Target sequence (Regulator of sigma D, from Alteromonadales): MLSQLEQAQQKWGGSHSVIDAWLAERQELLVLYYKVAGCSPTRNGKALPEQVDIQSFCQILMDYLSAGHFEIYDNIVEACQEKGPESAKLAQSLYPRITDTTDTALDFNDKYAEVNQETQELADFDNDLSVLGETLELRFQLEDELIDNLYSNHTE

Starting sequence (a 63-residue minibinder): MKARLTPEEVQAIIKRLAKETGLSYSRAFVLAALLYPDDFEEYFRQNPKAYRRYQFFRFLFER

The two are predicted to dock like this:
């Protein structure tokens, strides 16, 4: 009885810890996203966000993506393969769709990581940030499906 | 004993290289590490997330 629980905790415990840290980083990313989007109460009537906030957002954006790539996706996919062929099939279909969202984030980082707050350099910022937000929403939904696949029970 | 680069100094190097070469920021980051290997090795040792970003950019360019 306890050995089954202990075996499950041993198998999933490391994965839970790493996933929890990663999802905490996602939450930090979302906080910065809303700050630079002007939904933050600290944006006191200004039309454009501060350069330091844009740079911080770009850095955590790349931190989140790189954490997923190096520390999360391969481990989840491998664990899904160990669960069985249906879990493996779903993980294999989700993985490329997640990675397909990367170029939009990379392009945003390349455009805005070195910006110096000149109005002309930020003319497209609200639109580019909106497109990035839609892309991240899709990425997060796919990542959540991948995590759900790991922890869900499959028929047979 | 050499002075260690601060994160601000690293960003200034990358920004200058991007401007001088016409490379994107992410490509200029990789170039900077190649041009200043001793300084960037120390920077990466003290900033593991920066090293992971560097590795991620390299992976993306080699796809």
């Amino acid at each position: 009885m306890l050995s089954q629980l202990e075996q499950a905790q041993q198998k999933w415990g490391g994965s839970h810890s790493v996933i929890d840290a990663w999802l905490a980083e996602r939450q930090e990313l979302l906080v910065l996203y809303y700050k630079v989007a002007g939904c933050s109460p600290t944006r006191n009537g200004k039309a454009l966000p501060e350069q330091v906030d844009i740079q911080s957002f770009c850095q955590i954006l790349m931190d989140y993506l790189s954490a997923g790539h190096f520390e999360i996706y391969d481990n989840i996919v491998e664990a899904c393969q160990e669960k069985g062929p249906e879990s493996a099939k779903l993980a294999q279909s989700l993985y490329p769709r997640i990675t397909d969202t990367t170029d939009t984030a990379l392009d945003f980082n390349d455009k805005y990581a070195e910006v110096n707050q000149e109005t002309q350099e930020l003319a497209d910022f609200d639109n580019d940030l909106s497109v990035l937000g839609e892309t991240l929403e899709l990425r997060f939904q796919l990542e959540d499906e991948l995590i759900d696949n790991l922890y869900s029970n499959h028929t047979e | 004993m050499k002075a260690r680069l601060t994160p601000e100094e690293v960003q200034a190097i990358i920004k200058r290289l991007a401007k001088e070469t016409g490379l994107s920021y992410s490509r200029a980051f990789v170039l900077a590490a190649l041009l200043y290997p001793d300084d960037f090795e120390e920077y990466f040792r003290q900033n593991p997330k920066a090293y992971r970003r560097y590795q991620f950019f390299r992976f993306l360019f080699e796809r």

The site comprised a largely nonpolar helical surface of the target (Met62, Leu65, Ser66, His69, Phe70, Thr102, Leu106), several acidic residues (Glu25, Asp63, Glu71, Asp103, Asp110) and a loop bearing Ala113 and Glu114. Binder helix 4 lay on the nonpolar surface, while helices 1 and 2 reached the loop. All structures and outcomes below were predicted by a structural model and have not been verified by measurement. Each step mutated the running best, initially the starting design, and was compared with it. Mutated residues always belonged to the binder, and their contact partners to the target.

Step 1 introduced R52Q+F56L+F57R+F59L into helix 4. Arg52 had formed a salt bridge with Glu71, hydrogen-bonded to Ser66 and the Asp63 backbone, and touched Ala67 and Phe70. Phe56 had sat among Leu65, Ser66, His69, Phe70 and Thr102, Phe57 against Met62 and Leu106, and Phe59 against His69. In this variant, the predicted interaction with the target was greatly weakened. No reliable binding mode emerged. Removing three aromatic rings and placing a charge beside nonpolar residues probably disrupted packing, although no mutation could be singled out.

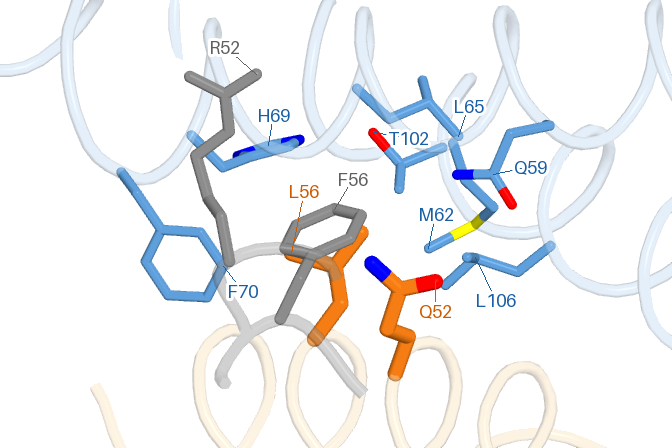
Binder mutations F56L and R52Q near target Leu65, His69, Phe70 and Thr102, with old side chains in gray, new ones in orange and target residues in blue. The close-ups each come from a single predicted structure, whose polar contacts are dashed; the text counts only contacts that most of the models share.

Step 2, R52H+F57V, replaced the arginine paired with Glu71 and the ring covering Met62 and Leu106. For binding to the target, the pair was predicted to be highly detrimental. The binder could not be placed with confidence. Both replacements were shorter and may have failed to reach their partners.

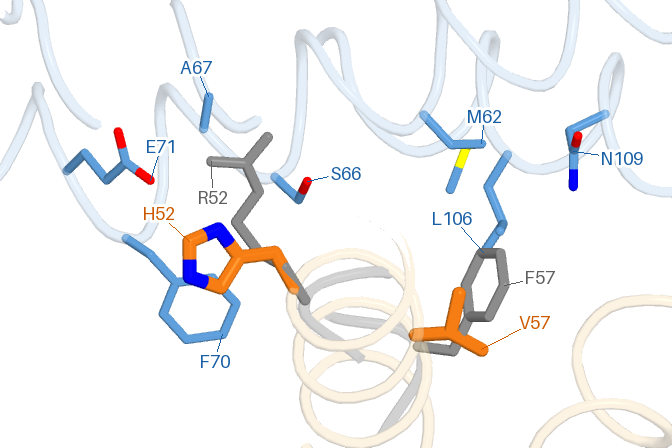
R52H and F57V with target Met62, Ser66, Phe70, Glu71 and Leu106.

Step 3 was S24V+V30I. Ser24, in a loop, had rested against Asp110, whereas Val30 in helix 2 had made no persistent target contact. All told, the variant was predicted to bind more strongly, and it became the running best. Val24 still touched Asp110, and Ile30 gained no partner. The contacts did not explain the gain.

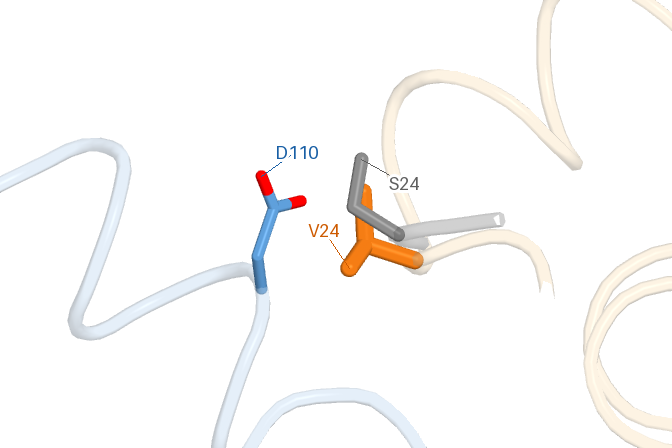
S24V beside target Asp110.

Step 4, K15R+F59W, altered Lys15 in helix 1, which had leaned on Glu114, and Phe59, which had leaned on His69. The model indicated that these mutations, if made, would severely compromise binding. Both new residues kept the same partners. The larger indole may have fitted poorly beside His69, but the contacts showed no clear cause.

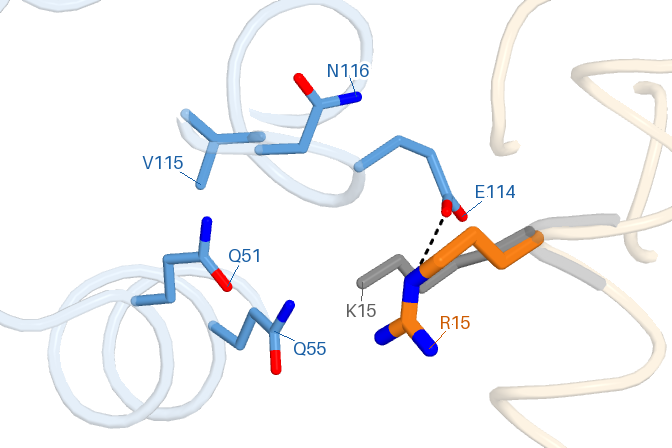
K15R near target Glu114, Val115 and Asn116.

Step 5 was K15R+A18M+Q55R+R58K. In helix 1, Lys15 had contacted Glu114 and Ala18 had only grazed it; in helix 4, Gln55 had touched Phe70 and Arg58 had lacked a regular partner. In this variant, the modelled interaction was strengthened, and all four mutations joined S24V+V30I in the running best. Arg15 formed a salt bridge with Glu114, against which binder Met18 and Tyr25 also packed, and Arg55 stayed on Phe70. Fuller engagement of Glu114 plausibly helped, though no mutation was isolated. The presence of K15R here also pointed to F59W as the likelier liability in step 4.

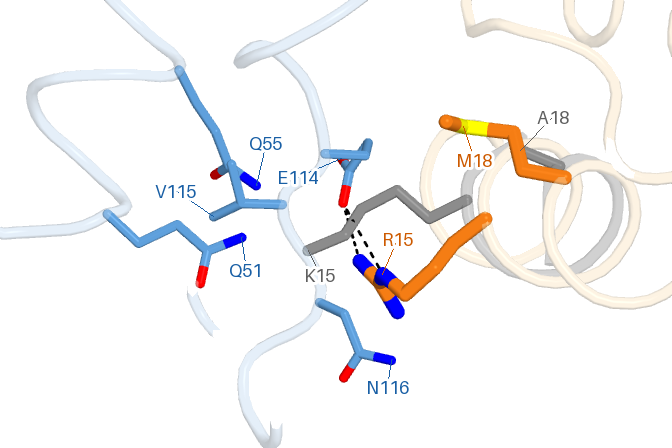
K15R and A18M near target Glu114, Val115 and Asn116.

Step 6 was R52Q+R55L. Arg52 had by now bridged both Glu25 and Glu71, and Arg55 had lain against Phe70. For predicted binding, the pair was about neutral, and it was not retained. Gln52 lost the salt bridges but kept the Ser66 hydrogen bond and the packing on Ser66, Ala67 and Phe70. Leu55 remained on Phe70, and binder Arg53 lost its hydrogen bond to Gln59. The charge at position 52 thus appeared dispensable, unless Leu55 had compensated.

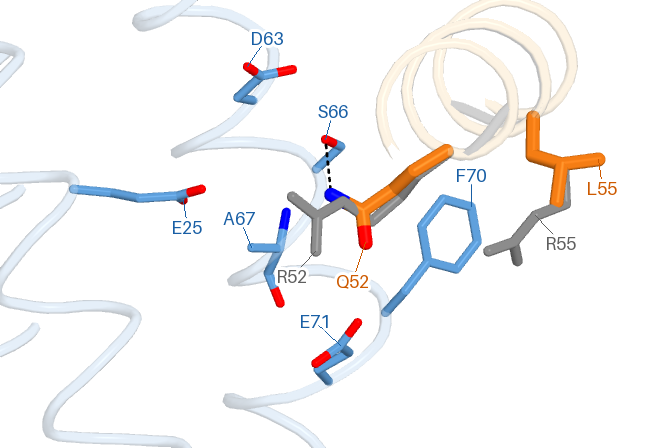
R52Q and R55L with target Glu25, Ser66, Phe70 and Glu71.

Step 7, K49L+R52I+R53K+R55M, changed both of those arginines and two helix 4 neighbours. Lys49 had bridged Glu25 and touched Asp63, while Arg53 had bridged Asp63, hydrogen-bonded to Gln59 and touched Met62. All told, the variant was expected to bind far more weakly. Leu49 scarcely reached Asp63, Ile52 made only packing contacts, Lys53 kept Asp63 and Met62 but lost Gln59, and Met55 stayed on Phe70. Stripping so many polar interactions from an acidic region was the likely cause.

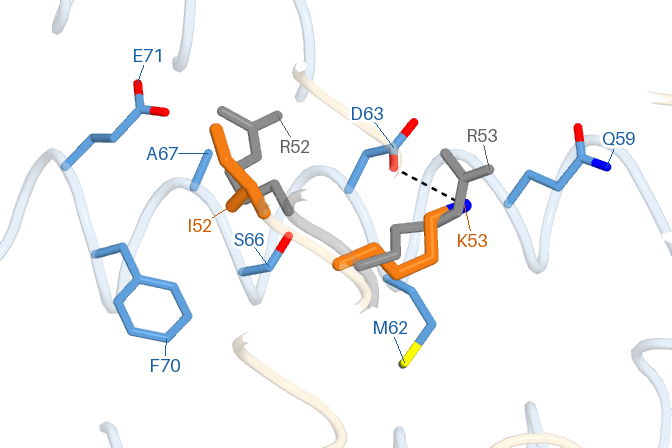
R52I and R53K with target Gln59, Asp63, Ser66 and Glu71.

Step 8, R15N+F56I, replaced the arginine bridging Glu114 and the ring seated among Leu65, His69, Phe70 and Thr102. Had these mutations been made, binding would have been expected to suffer severely. The model found no dependable arrangement of the complex. A smaller, β-branched isoleucine probably could not stand in for the flat ring, although losing Arg15 may have contributed.

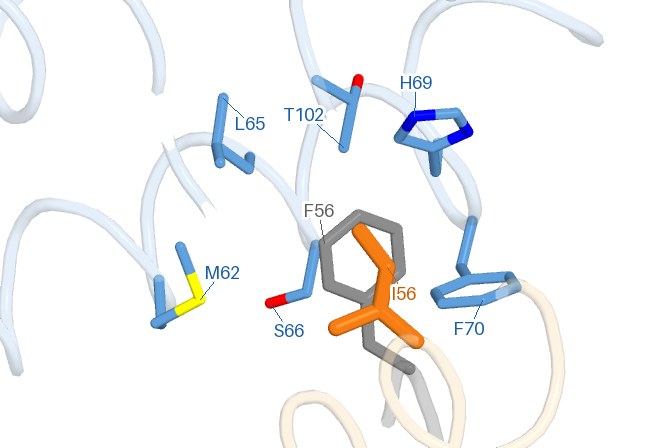
F56I amid target Leu65, Ser66, His69, Phe70 and Thr102.

Step 9 was R15M+F57Y. Arg15 had paired with Glu114, and Phe57 had covered Met62 and Leu106. In this variant, the predicted interaction was essentially preserved, and the running best was unchanged. Met15 touched Glu114 without a salt bridge, while Tyr57 kept both nonpolar partners and added a hydrogen bond to Asn109. Binder Phe56 gained Met62, and Arg52 lost Glu25. An aromatic ring at position 57 apparently sufficed, though gains and losses may have cancelled.

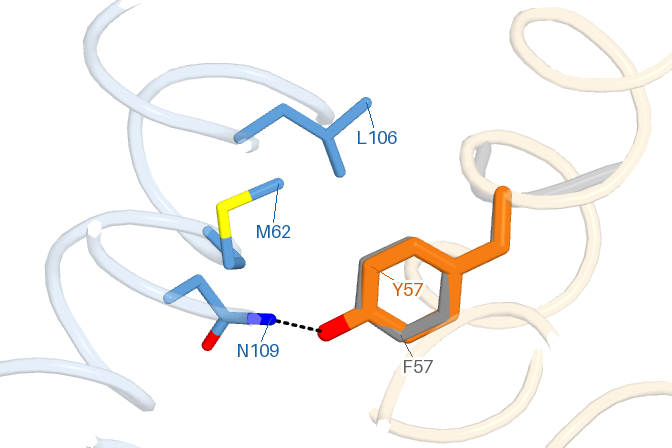
F57Y with target Met62, Leu106 and Asn109.

Step 10 was Q11M+R52K+L60F+R63F. Gln11 in helix 1 had brushed Glu114, Arg52 had bridged Glu25 and Glu71, Leu60 in helix 4 had contacted Thr102 and Leu106, and the terminal Arg63 had bridged Asp103. For binding, the set was computed to be strongly detrimental. The binder's placement became uncertain. Crowding at position 60 and loss of the Asp103 pairing were among the possible causes.

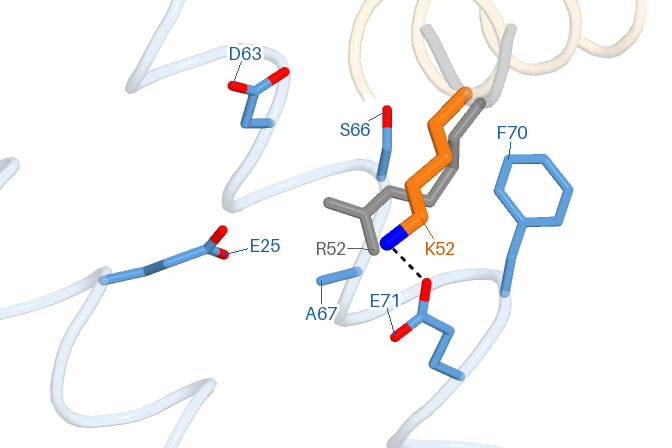
R52K with target Glu25, Ser66, Phe70 and Glu71.

Step 11, R52K+F56W, altered two residues that had each packed against Ser66 and Phe70. All told, the variant was predicted to bind more weakly. Lys52 kept the Glu71 salt bridge but lost Glu25 and the hydrogen bonds. Trp56 gained Met62 at the expense of Phe70, and binder Arg53 no longer hydrogen-bonded to Gln59. Conserving charge and aromaticity was apparently not enough, perhaps because side-chain shape also mattered.

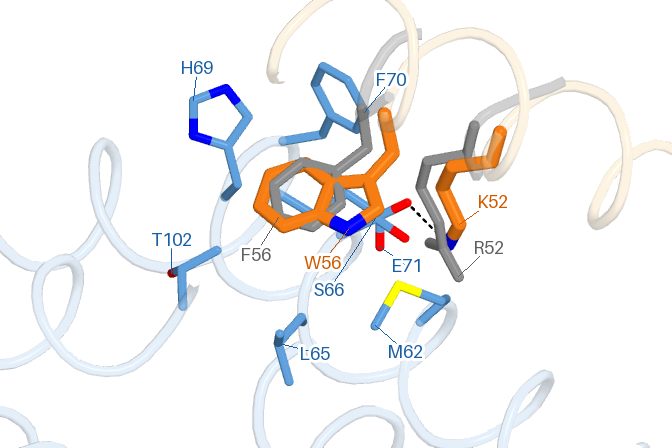
F56W and R52K with target Met62, Ser66, Phe70 and Glu71.

Step 12 was K19R+R53K. Lys19 in helix 1 had made marginal contact with Asn116, and Arg53 had engaged Gln59, Met62 and Asp63. If made, these mutations were predicted to compromise binding. Arg19 had no stable partner, and Lys53 retained only Met62. Loss of the Asp63 salt bridge seemed the likeliest reason, since the Gln59 bond had been lost without net cost in step 6. Lysine offered less reach and fewer hydrogen-bond donors than arginine.

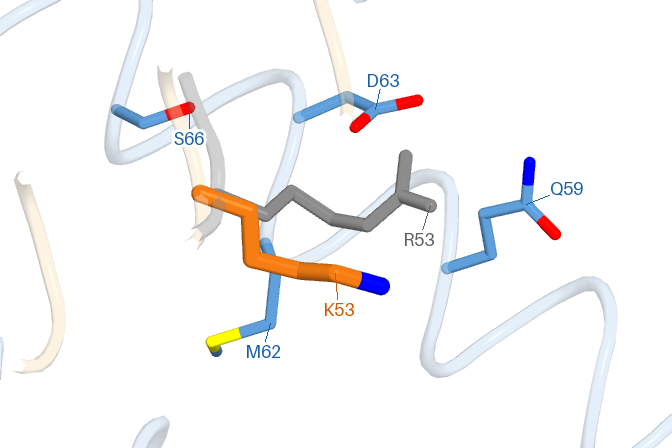
R53K with target Gln59, Met62 and Asp63.

Step 13 was K49R+R52Q+R55I+F56M. Lys49 had paired with Glu25, and the other three residues had all touched Phe70. In this variant, the computed interaction was sharply weakened. Arg49 and Ile55 kept their partners, but Gln52 held only a hydrogen bond to Glu71, and binder Arg53 lost its bond to Gln59. Met56 gained Met62 while losing His69 and Thr102. Because R52Q had been tolerated in step 6, suspicion fell mainly on removal of the Phe56 ring.

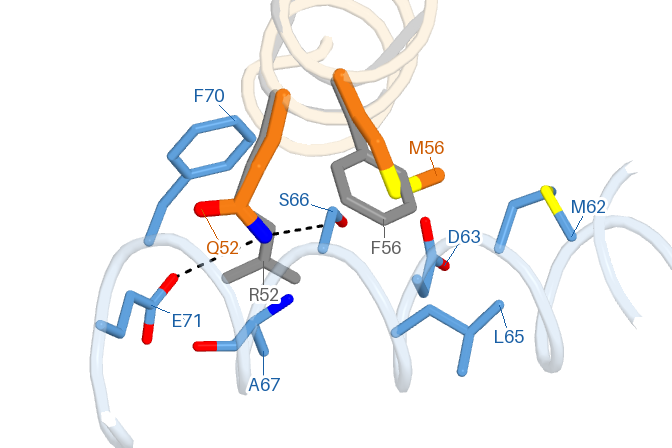
F56M and R52Q with target Met62, Leu65, Ser66, Phe70 and Glu71.

Step 14 was Y25F+R52H+R53N+R63A. Tyr25 in helix 2 had rested on Ala113 and Glu114, and the three arginines had together bridged Glu25, Glu71, Asp63 and Asp103. For modelled binding, the combination was highly detrimental. No trustworthy complex was obtained, plausibly because so much of the charge complementing the target had been removed at once.

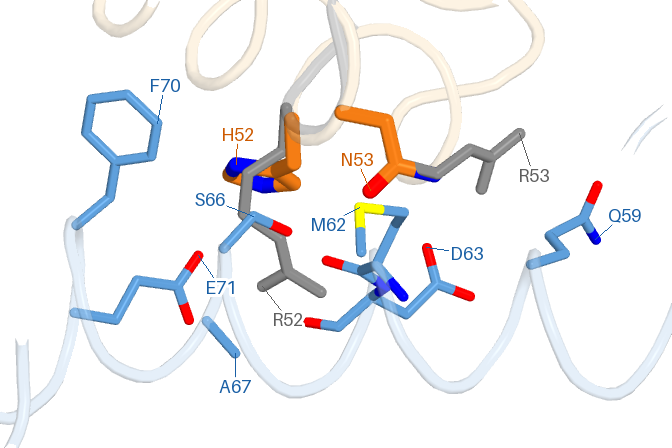
R52H and R53N, laid onto the earlier design's pose, with target Gln59, Asp63, Ser66 and Glu71.

Step 15 was R15M+F57M+F59R+R63F. Arg15 and Arg63 had bridged Glu114 and Asp103, respectively, while Phe57 had covered Met62 and Leu106, and Phe59 had touched His69. All told, the variant was predicted to bind much more weakly. Met15 shifted to Val115 and Asn116, Met57 merely skimmed Leu106 and Asn109, and Arg59 stayed on His69. Phe63 found no lasting partner, and binder Lys49 left Asp63. Poorer packing at position 57 and the missing terminal salt bridge may both have contributed.

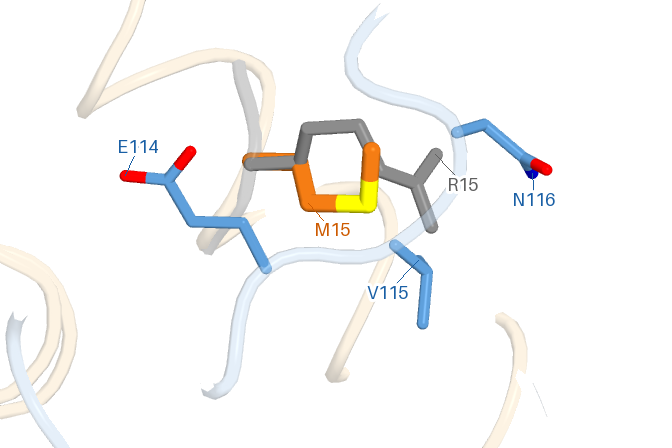
R15M with target Glu114, Val115 and Asn116.

Step 16 was R15N+Y25F+R53Y+F56Y. Arg15 and Tyr25 had contacted Glu114, Arg53 had bridged Asp63, and Phe56 had occupied the patch around Leu65 and Phe70. Were these mutations made, the model suggested, binding would be badly compromised. The binding geometry was left unresolved. Tyr53 could not supply a salt bridge, and the Tyr56 hydroxyl may have been costly to bury.

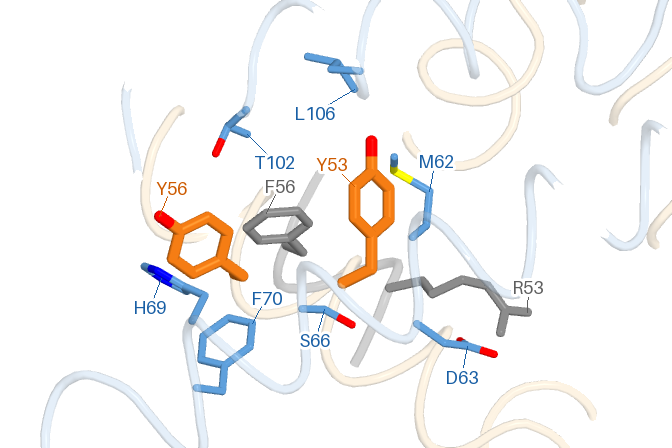
R53Y and F56Y, laid onto the earlier design's pose, with target Met62, Asp63, His69 and Phe70.

Step 17, Q11N+F57L, changed the glutamine at the fringe of Glu114 and the ring on Met62 and Leu106. In this variant, the predicted interaction was weakened. Asn11 remained peripheral, and Leu57 hardly reached either partner. Binder Phe56 gained Met62, while Lys49 lost Asp63 and Arg53 lost its bond to Gln59. Leucine, though hydrophobic, was probably too small to replace the ring.

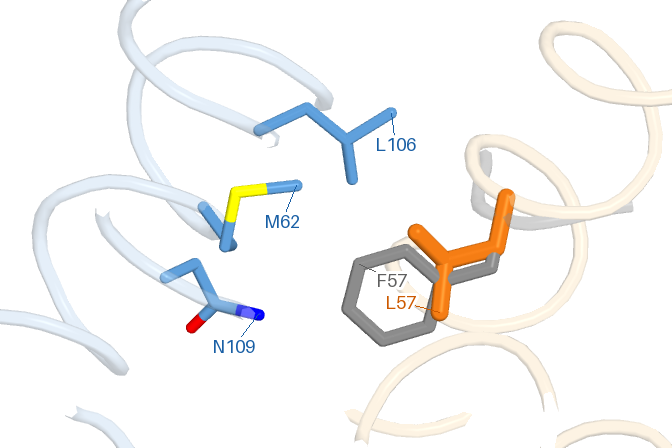
F57L with target Met62, Leu106 and Asn109.

The best design overall was that of step 5, carrying K15R+A18M+S24V+V30I+Q55R+R58K. It was predicted to bind better than the starting design, and its interface was modelled with confidence.

Final sequence: MKARLTPEEVQAIIRRLMKETGLVYSRAFILAALLYPDDFEEYFRQNPKAYRRYRFFKFLFER

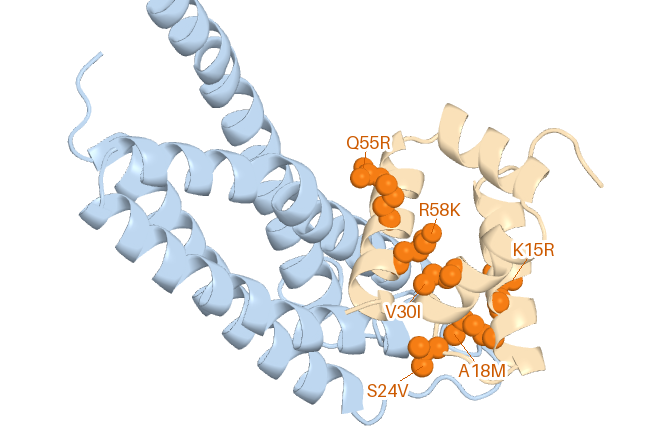
The whole final complex, with the target in pale blue, the binder in pale orange and side chains differing from the start as orange spheres.

Taken together, the predictions favored a binder whose helix 4 set aromatic rings on the target's nonpolar surface and basic side chains against its acidic residues, although every mutation was tested in combination. Binder position 56 appeared to need phenylalanine, as every variant replacing it fared worse. Position 57 suited phenylalanine or tyrosine over target Met62 and Leu106, with binder Phe59 and Leu60 completing the packing. The favored charge pairs joined binder Arg53 to target Asp63, Lys49 to Glu25, Arg52 to Glu25 and Glu71, and Arg63 to Asp103; glutamine was tolerated at position 52 when it kept the Ser66 hydrogen bond and nearby packing. Beyond helix 4, the predictions favored binder Arg15, Met18 and Tyr25 around target Glu114, with Val24 touching target Asp110 and the unmutated Ser26 hydrogen-bonding to it. They disfavored variants that replaced the helix 4 rings with nonaromatic residues or tryptophan, shortened Arg53 to lysine, or removed several of the salt-bridging side chains together.